# Fitting a nanobody to a deazaflavin-dependent oxidoreductase

A surface that mixes greasy and polar groups poses a chemical problem: a binder must cover the hydrocarbon without leaving charges or hydrogen-bonding groups stranded away from water. Our target, a nitroreductase family deazaflavin-dependent oxidoreductase from an Acidimicrobiia bacterium, offers such a surface, with leucine-bearing helices beside strands that carry arginine, threonine and histidine.

Target sequence: MGITETFAKVGTGAHAALYKLLGGRFVGASDDAGGLIVVTTKGRKTGKLRSRPLMHMRDGENLLVVASAGGADEHPSWYLNMEADPHVTVHVADRTERYRARTATGEERDKLFARFVELNNAFASYAKKTSRTLPVVILEPDP

The binder is a nanobody of 113 residues, with three binding loops, CDR1 to CDR3, on a supporting framework.

Starting sequence: QVQLQESGGGLVQAGGSLRLSCAASGNPYYLFYLGWYRQAPGKEREFVAAIFLGDFTFYADSVKGRFTISRDNAKNTVYLQMNSLKPEDTAVYYCASGFTKYWGQGTQVTVSS

A model of the two together, with the target as the first chain:
């Protein structure tokens, strides 16, 4: 309900970016790393659509997001929804595009996570708060 | 295009309550987000509350605990329940979609002491 709880639910460490997005005069997951996108997933328990703002990075045509949940010990619901149904919609500015999620593993995950830490060192702090390995999700275009 | 129409504003005494409504129509691409903003005379428009699909909500600190945002997806309508109103809540309240891409015309809320 408050800013702190909402921040944990988005699981991105992007509190300042969320404030800017929600209160700013300028909207959009920018083409630059660290901007927010909105990902819509199908709720694994209800079957209903759910939308969440997430900090992202671009990797070619792919988008990258981290299931950090602010360092909570449980994965965020949007990640679990993606595992159950990887077909998602991404909202960026005035566009809506279809993507397919896959979870990076092993060395791929570690390299991509390191890029997120370089972008925003809060991700390193989130990793220290928990023993779970924070998933990195690769969103690949799926028109 | 999205069309947004606010209603429910008015004059109320401090400590009172109002419920604002915003009916949305048009391109569904932009209805994944519905938000409330407000602008007092001589001030910048500021964020109040927002709701995403699936009842994910976010509030400005100044209204947390007093205001509640909700939506009825079947009617494409978002609501703002405003309780324990204070004179500093006096403003024109605007509904927005697609984050801040589309705006309604606004509804005046005046809270008297």
């Amino acid at each position: 309900m408050g800013i702190t709880e909402t921040f944990a639910k988005v699981g991105t460490g992007a509190h300042a970016a969320l404030y800017k997005l929600l209160g700013g005069r300028f909207v959009g997951a920018s083409d630059d790393a660290g901007g927010l996108i909105v990902v819509t997933t199908k709720g694994r328990k209800t079957g209903k659509l759910r939308s969440r703002p997430l900090m992202h990075m671009r990797d070619g045509e792919n988008l990258l997001v981290v299931a950090s949940a602010g360092g909570a010990d449980e994965h965020p619901s949007w990640y679990l929804n993606m595992e159950a149904d990887p077909h998602v919609t991404v909202h960026v500015a005035d566009r809506t595009e279809r993507y397919r999620a896959r979870t990076a593993t092993g060395e791929e995950r570690d390299k991509l996570f390191a890029r997120f830490v370089e972008l925003n060192n809060a991700f390193a702090s989130y990793a220290k708060k928990t023993s779970r390995t924070l998933p990195v999700v690769i969103l690949e275009p799926d028109p | 295009q999205v069309q947004l129409q606010e209603s429910g504003g008015g004059l109320v005494q401090a400590g009172g309550s109002l419920r604002l409504s915003c009916a949305a129509s048009g391109n569904p691409y932009y209805l994944f987000y519905l938000g409330w903003y407000r602008q007092a005379p001589g001030k910048e428009r500021e964020f109040v509350a927002a709701i995403f699909l699936g009842d994910f909500t976010f509030y400005a600190d100044s209204v947390k605990g007093r205001f509640t945002i909700s939506r009825d997806n079947a009617k494409n309508t978002v609501y703002l329940q405003m309780n324990s109103l204070k004179p500093e809540d006096t403003a024109v309240y605007y509904c927005a979609s697609g984050f801040t891409k589309y705006w309604g015309q606004g509804t005046q809320v005046t809270v008297s002491s």

All structures and outcomes here come from computation, and none from measurement. Each design is made from, and compared with, the best sequence so far, called the parent sequence. Numbering is sequential along each chain and follows no antibody scheme. Residues belong to the binder unless marked as the target's.

## CDR2 and the strand beside it

The first design puts threonine in place of Tyr29, which rests on target Thr96 from CDR1, and histidine in place of Phe52, which lies against target Val38, Ser51 and Pro53 from CDR2. This variant's affinity probably sinks far below that of the parent sequence. The model cannot place it with confidence. Both swaps shrink an aromatic side chain, and histidine adds polarity to a largely nonpolar contact, so either could be responsible.

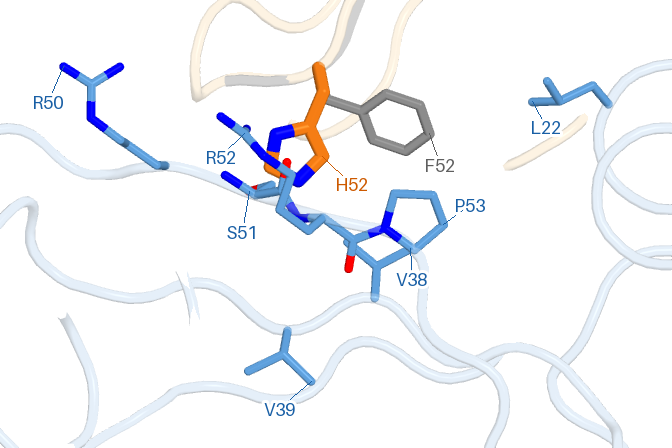
Histidine in place of Phe52, overlaid on the parent's pose near target Val38, Ser51 and Pro53, with the old side chain gray, the new one orange and target residues blue. In every panel, a dashed line is a polar contact in that particular model; the text follows the consensus of the predictions, so the two can differ.

The next design has aspartate in place of Gly54, whose backbone hydrogen-bonds to target Arg50. This variant is predicted to lose affinity. No reliable pose emerges, although an acid might seem a natural partner for arginine. The loop may need glycine's flexibility, or lack room for a side chain.

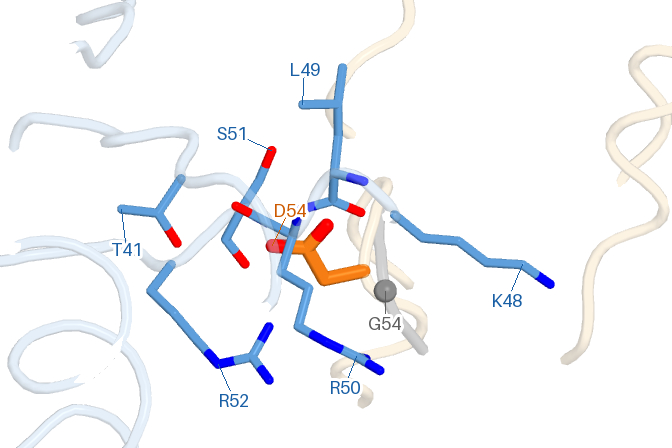
Aspartate in place of Gly54, overlaid on the parent's pose near target Leu49, Arg50 and Arg52.

Further along CDR2 comes tyrosine in place of Phe56, a ring that lies on target Arg52 and Pro53. After this swap, the binder is expected to show a large gain in affinity, and the design becomes the parent sequence. Tyr56 keeps those contacts and also reaches target Val10. In CDR1, Tyr29 adds a contact with target Thr89 and a backbone hydrogen bond to target Thr96, while Tyr30 meets target His91. Framework Tyr37 loses its hold on target Leu22. The added hydroxyl has no evident hydrogen-bond partner, so the benefit may come from a better seating of the whole binder.

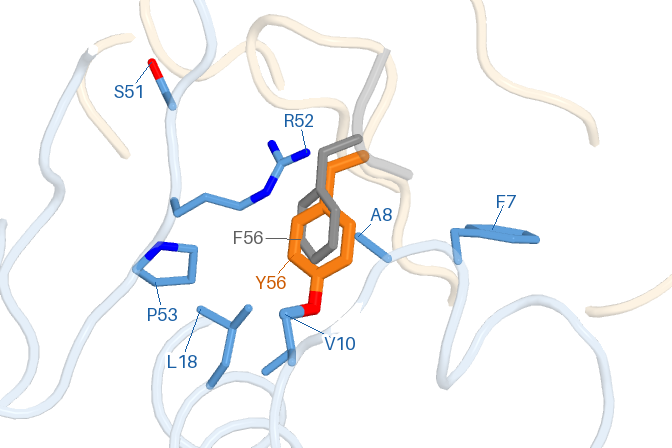
Tyrosine in place of Phe56, with target Val10, Arg52 and Pro53.

## Aromatic and nonpolar contacts of CDR1 and CDR2

With Tyr56 carried forward, one design combines glycine in place of Tyr29, which touches target Thr89 and Thr96, with tryptophan in place of Phe32, which covers target Val38 and His91. The variant's affinity probably falls below the parent's. Trp32 retains both contacts and hydrogen-bonds to target His91, but Gly29 only grazes that histidine. The binder shifts, and Tyr30 loses its contacts with target His91, Arg95 and Thr96. New packing by Tyr56 and Phe58 apparently cannot make up for the loosened CDR1, and the two swaps' effects cannot be separated.

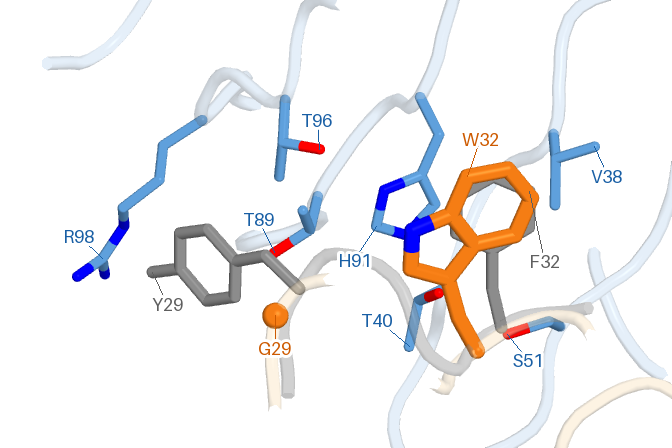
Tryptophan in place of Phe32 and glycine in place of Tyr29, with target Val38, Thr89, His91 and Thr96.

Aspartate in place of Gly54 is now tried in the Tyr56 background, where the glycine only brushes target Leu49, Arg50 and Arg52. The binder is predicted to lose much of its affinity. Again its placement is uncertain. Since glycine makes so little contact, its value plausibly lies in the loop shape it permits.

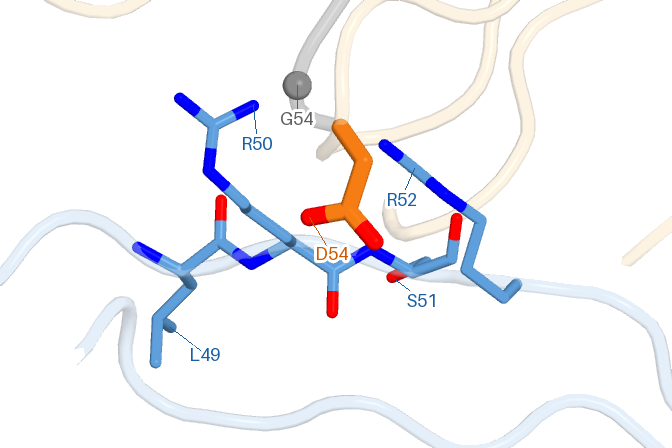
Aspartate in place of Gly54, overlaid on the parent's pose beside target Leu49, Arg50, Ser51 and Arg52.

Another design has isoleucine in place of Phe58, which packs against Leu18 and Leu22 of a target helix. After this swap, the binder is expected to show a loss in affinity. Ile58 hardly reaches either leucine, the pose moves, and Lys101 in CDR3 loses its hydrogen bond to the backbone of target Asp94. In this setting, the shorter side chain seems unable to fill the ring's space.

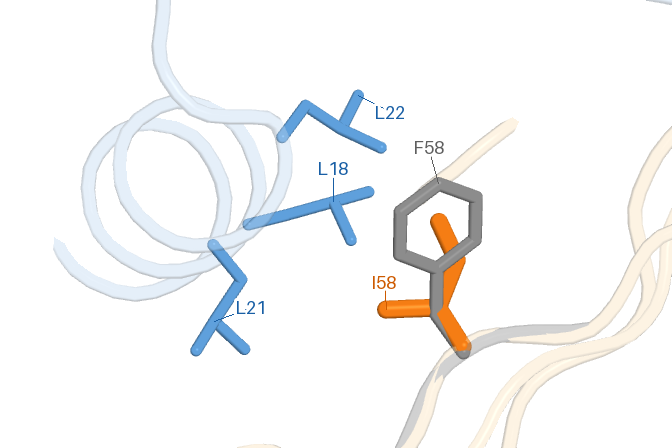
Isoleucine in place of Phe58 near target Leu18, Leu21 and Leu22, with the parent overlaid on the new pose.

Next is aspartate in place of Leu53. The leucine lies against target Leu49 and Arg50, and its backbone hydrogen-bonds to that of target Ser51. This variant's affinity probably drops far below the parent's. The model finds no dependable arrangement. Leucine likely shelters the backbone pairing from water, a job for which a short, charged side chain is poorly suited.

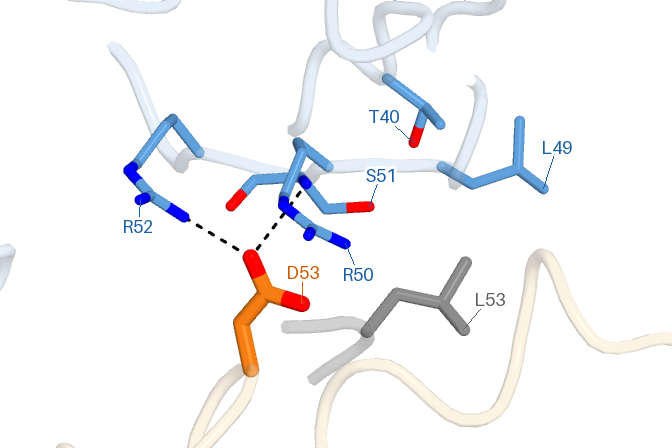
Aspartate in place of Leu53, with target Leu49, Arg50 and Ser51.

A related design puts glutamate in place of the same Leu53 and serine in place of Tyr30, which packs on target His91, Arg95 and Thr96 and hydrogen-bonds to the last one's backbone. The variant is predicted to lose affinity heavily. It too lacks a trustworthy pose. The longer acid may share aspartate's difficulty, but removing the Tyr30 ring could be just as costly.

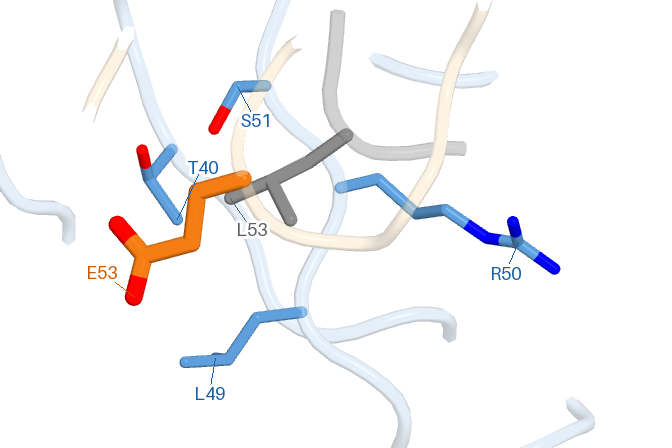
Glutamate in place of Leu53, with target Thr40, Leu49, Arg50 and Ser51.

At the edge of the interface, a design pairs isoleucine in place of Thr57, which has no consistent target contact, with leucine in place of Tyr59, which just grazes target Thr4. After these swaps, the binder is expected to show a large loss in affinity. Its position becomes uncertain, which such sparse contacts do not explain. These residues may help support CDR2 itself.

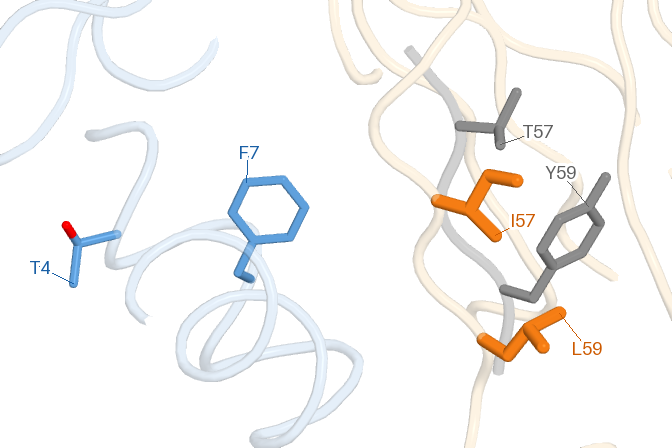
Isoleucine in place of Thr57 and leucine in place of Tyr59, with target Thr4 and Phe7.

The following design has tryptophan in place of Leu53, beside target Leu49 and Arg50, and methionine in place of Phe58, on target Leu18 and Leu22. Its affinity probably sinks well below the parent's. No convincing complex is modelled, although both new side chains are hydrophobic. Tryptophan may crowd the strand, or flexible methionine may sit poorly on the helix.

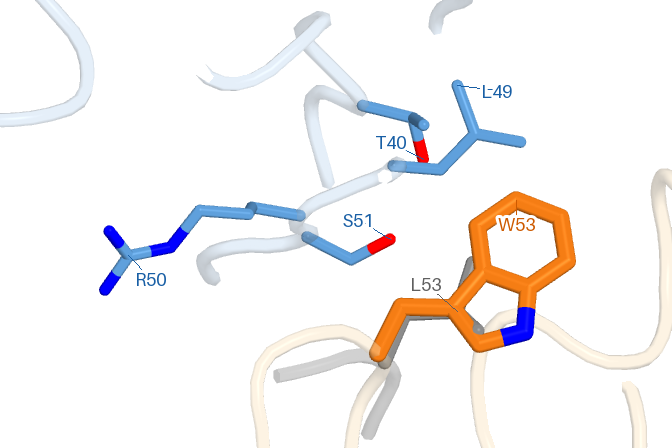
Tryptophan in place of Leu53, with target Thr40, Leu49, Arg50 and Ser51.

Back in CDR1, a design has leucine in place of Phe32, the ring on target Val38 and His91. This variant is predicted to lose a great deal of affinity. The model cannot settle on a pose. Leucine preserves the nonpolar character, which suggests that the ring's size and flat shape also matter.

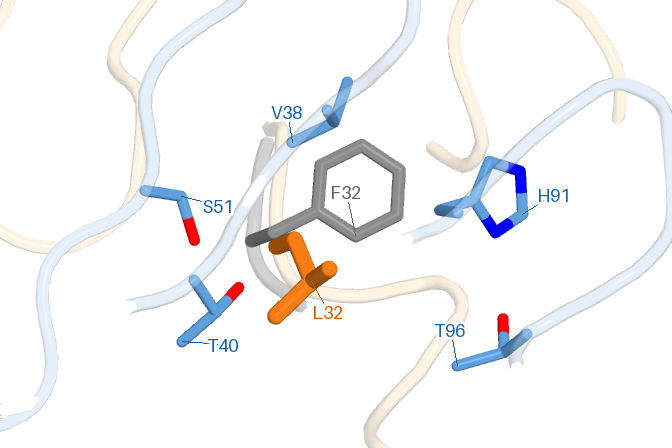
Leucine in place of Phe32, with target Val38, Thr40 and His91.

## CDR3 and its neighbors across the interface

One design combines isoleucine in place of Phe58, the ring on target Leu18 and Leu22, with leucine in place of Phe99, which reaches from CDR3 to target Leu22, Phe26, Gly28, Val38 and His91. After these swaps, the binder is expected to show a gain in affinity, and both are carried into a new parent sequence. Ile58 now packs against target Ile3, Thr6 and Phe7 as well as Leu22. Leu99 touches target Leu21 and His91, and Tyr37 regains its packing on target Leu22 and its hydrogen bond to that residue's backbone.

Isoleucine alone was unfavorable in the same parent, so its effect must be read together with position 99. The smaller leucine may allow a fit in which Ile58 finds new partners. Leu99 is not tested alone, and so cannot take sole credit.

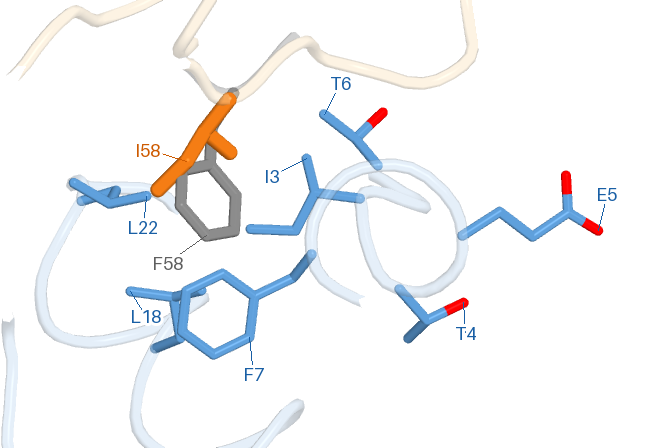
Isoleucine in place of Phe58, with target Ile3, Thr6, Phe7 and Leu22.

From this parent comes a design with tyrosine in place of Phe32, which still covers target Val38 and His91. The variant's affinity probably falls far below the parent's. Tyr32 keeps target His91 but leaves target Val38, and as the binder shifts, Tyr29 and Tyr30 both lose their hydrogen bonds to target Thr96. The hydroxyl that was favorable at position 56 seems to have no comfortable place here.

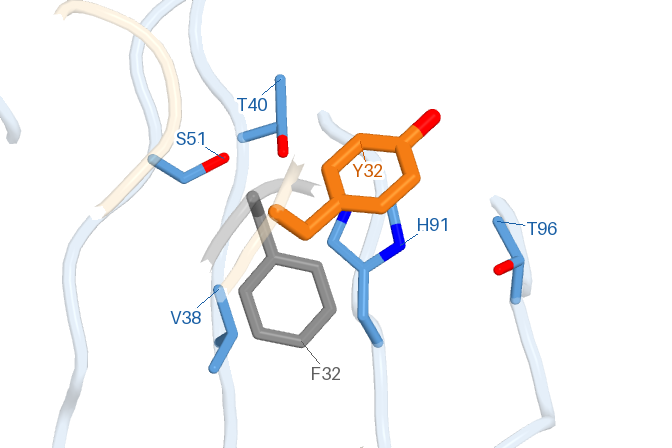
Tyrosine in place of Phe32, with target Val38, His91 and Thr96.

The next design has arginine in place of Lys101, which packs against target Asp94, forms a salt bridge with it and hydrogen-bonds to its backbone. The binder is predicted to lose affinity sharply. Arg101 retains only the backbone hydrogen bond. The pose shifts, loosening Tyr29 from target Thr96 and Tyr30 from target His91 and Arg95. The charge is unchanged, so the likely trouble is fitting arginine's broader, longer tip.

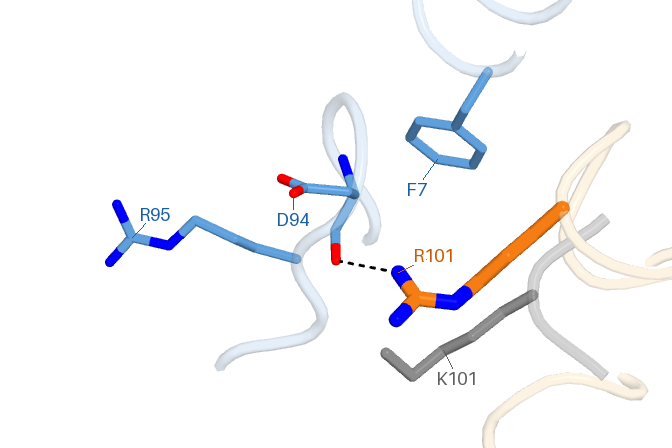
Arginine in place of Lys101, with target Phe7, Asp94 and Arg95.

Another design puts asparagine in place of Phe32, on target Val38 and His91, and serine in place of Thr57, which now brushes target Thr6. After these swaps, the binder is expected to show a large loss in affinity. Asn32 trades the ring's packing for hydrogen bonds to target Thr40 and Ser51, while Ser57 makes no lasting contact. In the altered pose, Ile58 leaves target Thr6 and Leu99 leaves target Leu21. Polar bonds seem a poor substitute for the ring, though the serine may contribute.

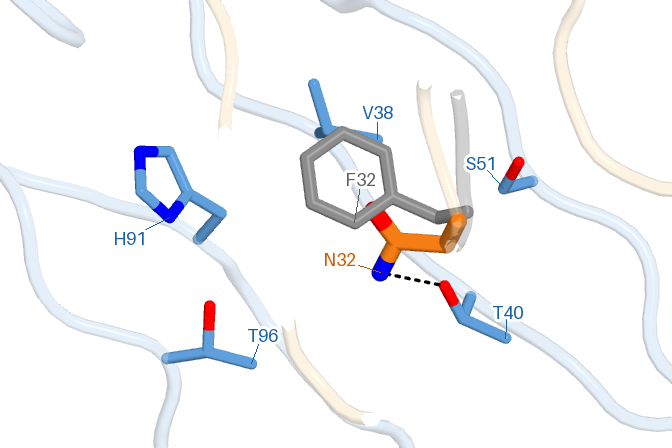
Asparagine in place of Phe32, with target Val38, Thr40, Ser51 and His91.

A further design joins serine in place of Tyr30, which lies on target His91, Arg95 and Thr96, to arginine in place of Lys101, the partner of target Asp94. Its affinity probably sinks far below the parent's. Ser30 has no steady contact, and Arg101 touches target Asp94 without a salt bridge. The binder moves, parting Tyr29 from target Thr96 and Tyr33 from target Leu22. Arginine alone already carries a large predicted cost, so the serine's share is unknown.

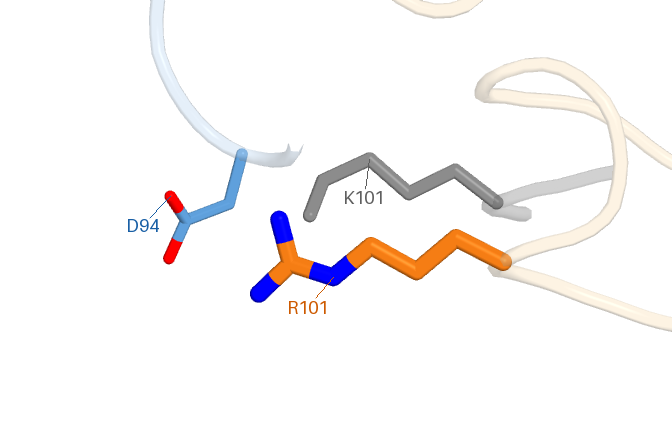
Arginine in place of Lys101, with target Asp94.

Within CDR1, a design has histidine in place of Tyr29, which contacts target Thr89 and Thr96, and arginine in place of Tyr33, which rests on target Leu22. This variant is predicted to lose much of its affinity. It cannot be positioned reliably. A charge beside the target's leucine is a plausible cause, as is the smaller ring at position 29.

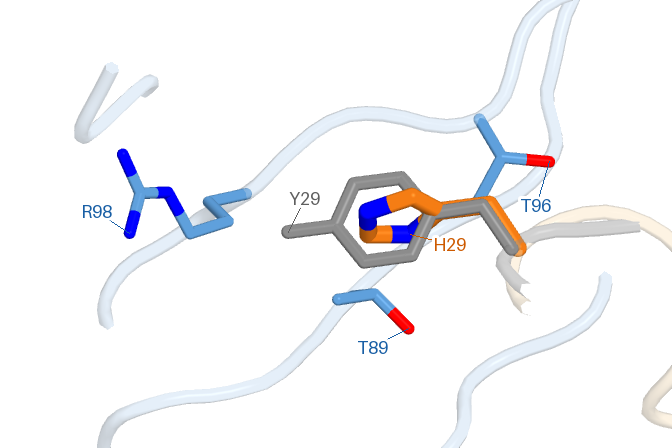
Histidine in place of Tyr29, overlaid on the parent's pose near target Thr89, Thr96 and Arg98.

## What the site asks of a binder

The best design overall carries tyrosine in place of Phe56, isoleucine in place of Phe58 and leucine in place of Phe99. Its interface is modelled with confidence, and its predicted affinity is far above that of the starting nanobody.

Final sequence: QVQLQESGGGLVQAGGSLRLSCAASGNPYYLFYLGWYRQAPGKEREFVAAIFLGDYTIYADSVKGRFTISRDNAKNTVYLQMNSLKPEDTAVYYCASGLTKYWGQGTQVTVSS

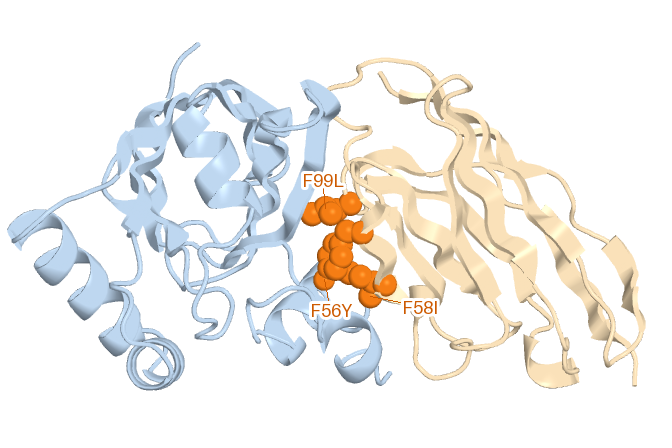
The whole final complex, with the target pale blue, the binder pale orange and the side chains that differ from the start as orange spheres.

On the target's strands, the predictions favor phenylalanine at binder position 32, against Val38 and His91, and leucine at 53, beside the backbone pairing with Ser51. They also favor glycine at 54 and tyrosine at 56, on target Val10, Arg52 and Pro53. Lysine at 101 supplies the preferred geometry for target Asp94.

Around target Leu21, Leu22 and the N-terminal Ile3, Thr6 and Phe7, the predictions favor nonpolar packing, with Ile58 and Leu99 adopted as a pair and Tyr37 and Phe47 contributing from the framework. Tyr29, Tyr30, Tyr33 and Phe52 also carry the interface and appear worth keeping as aromatic rings, though each was changed only alongside another residue.

The predictions disfavor acids at 53 and 54 despite the nearby target arginines, and they disfavor replacing Thr57 and Tyr59 together with aliphatic residues. Even conservative swaps are best avoided at Phe32 and Lys101, where the site appears to require a particular shape as well as the appropriate chemistry.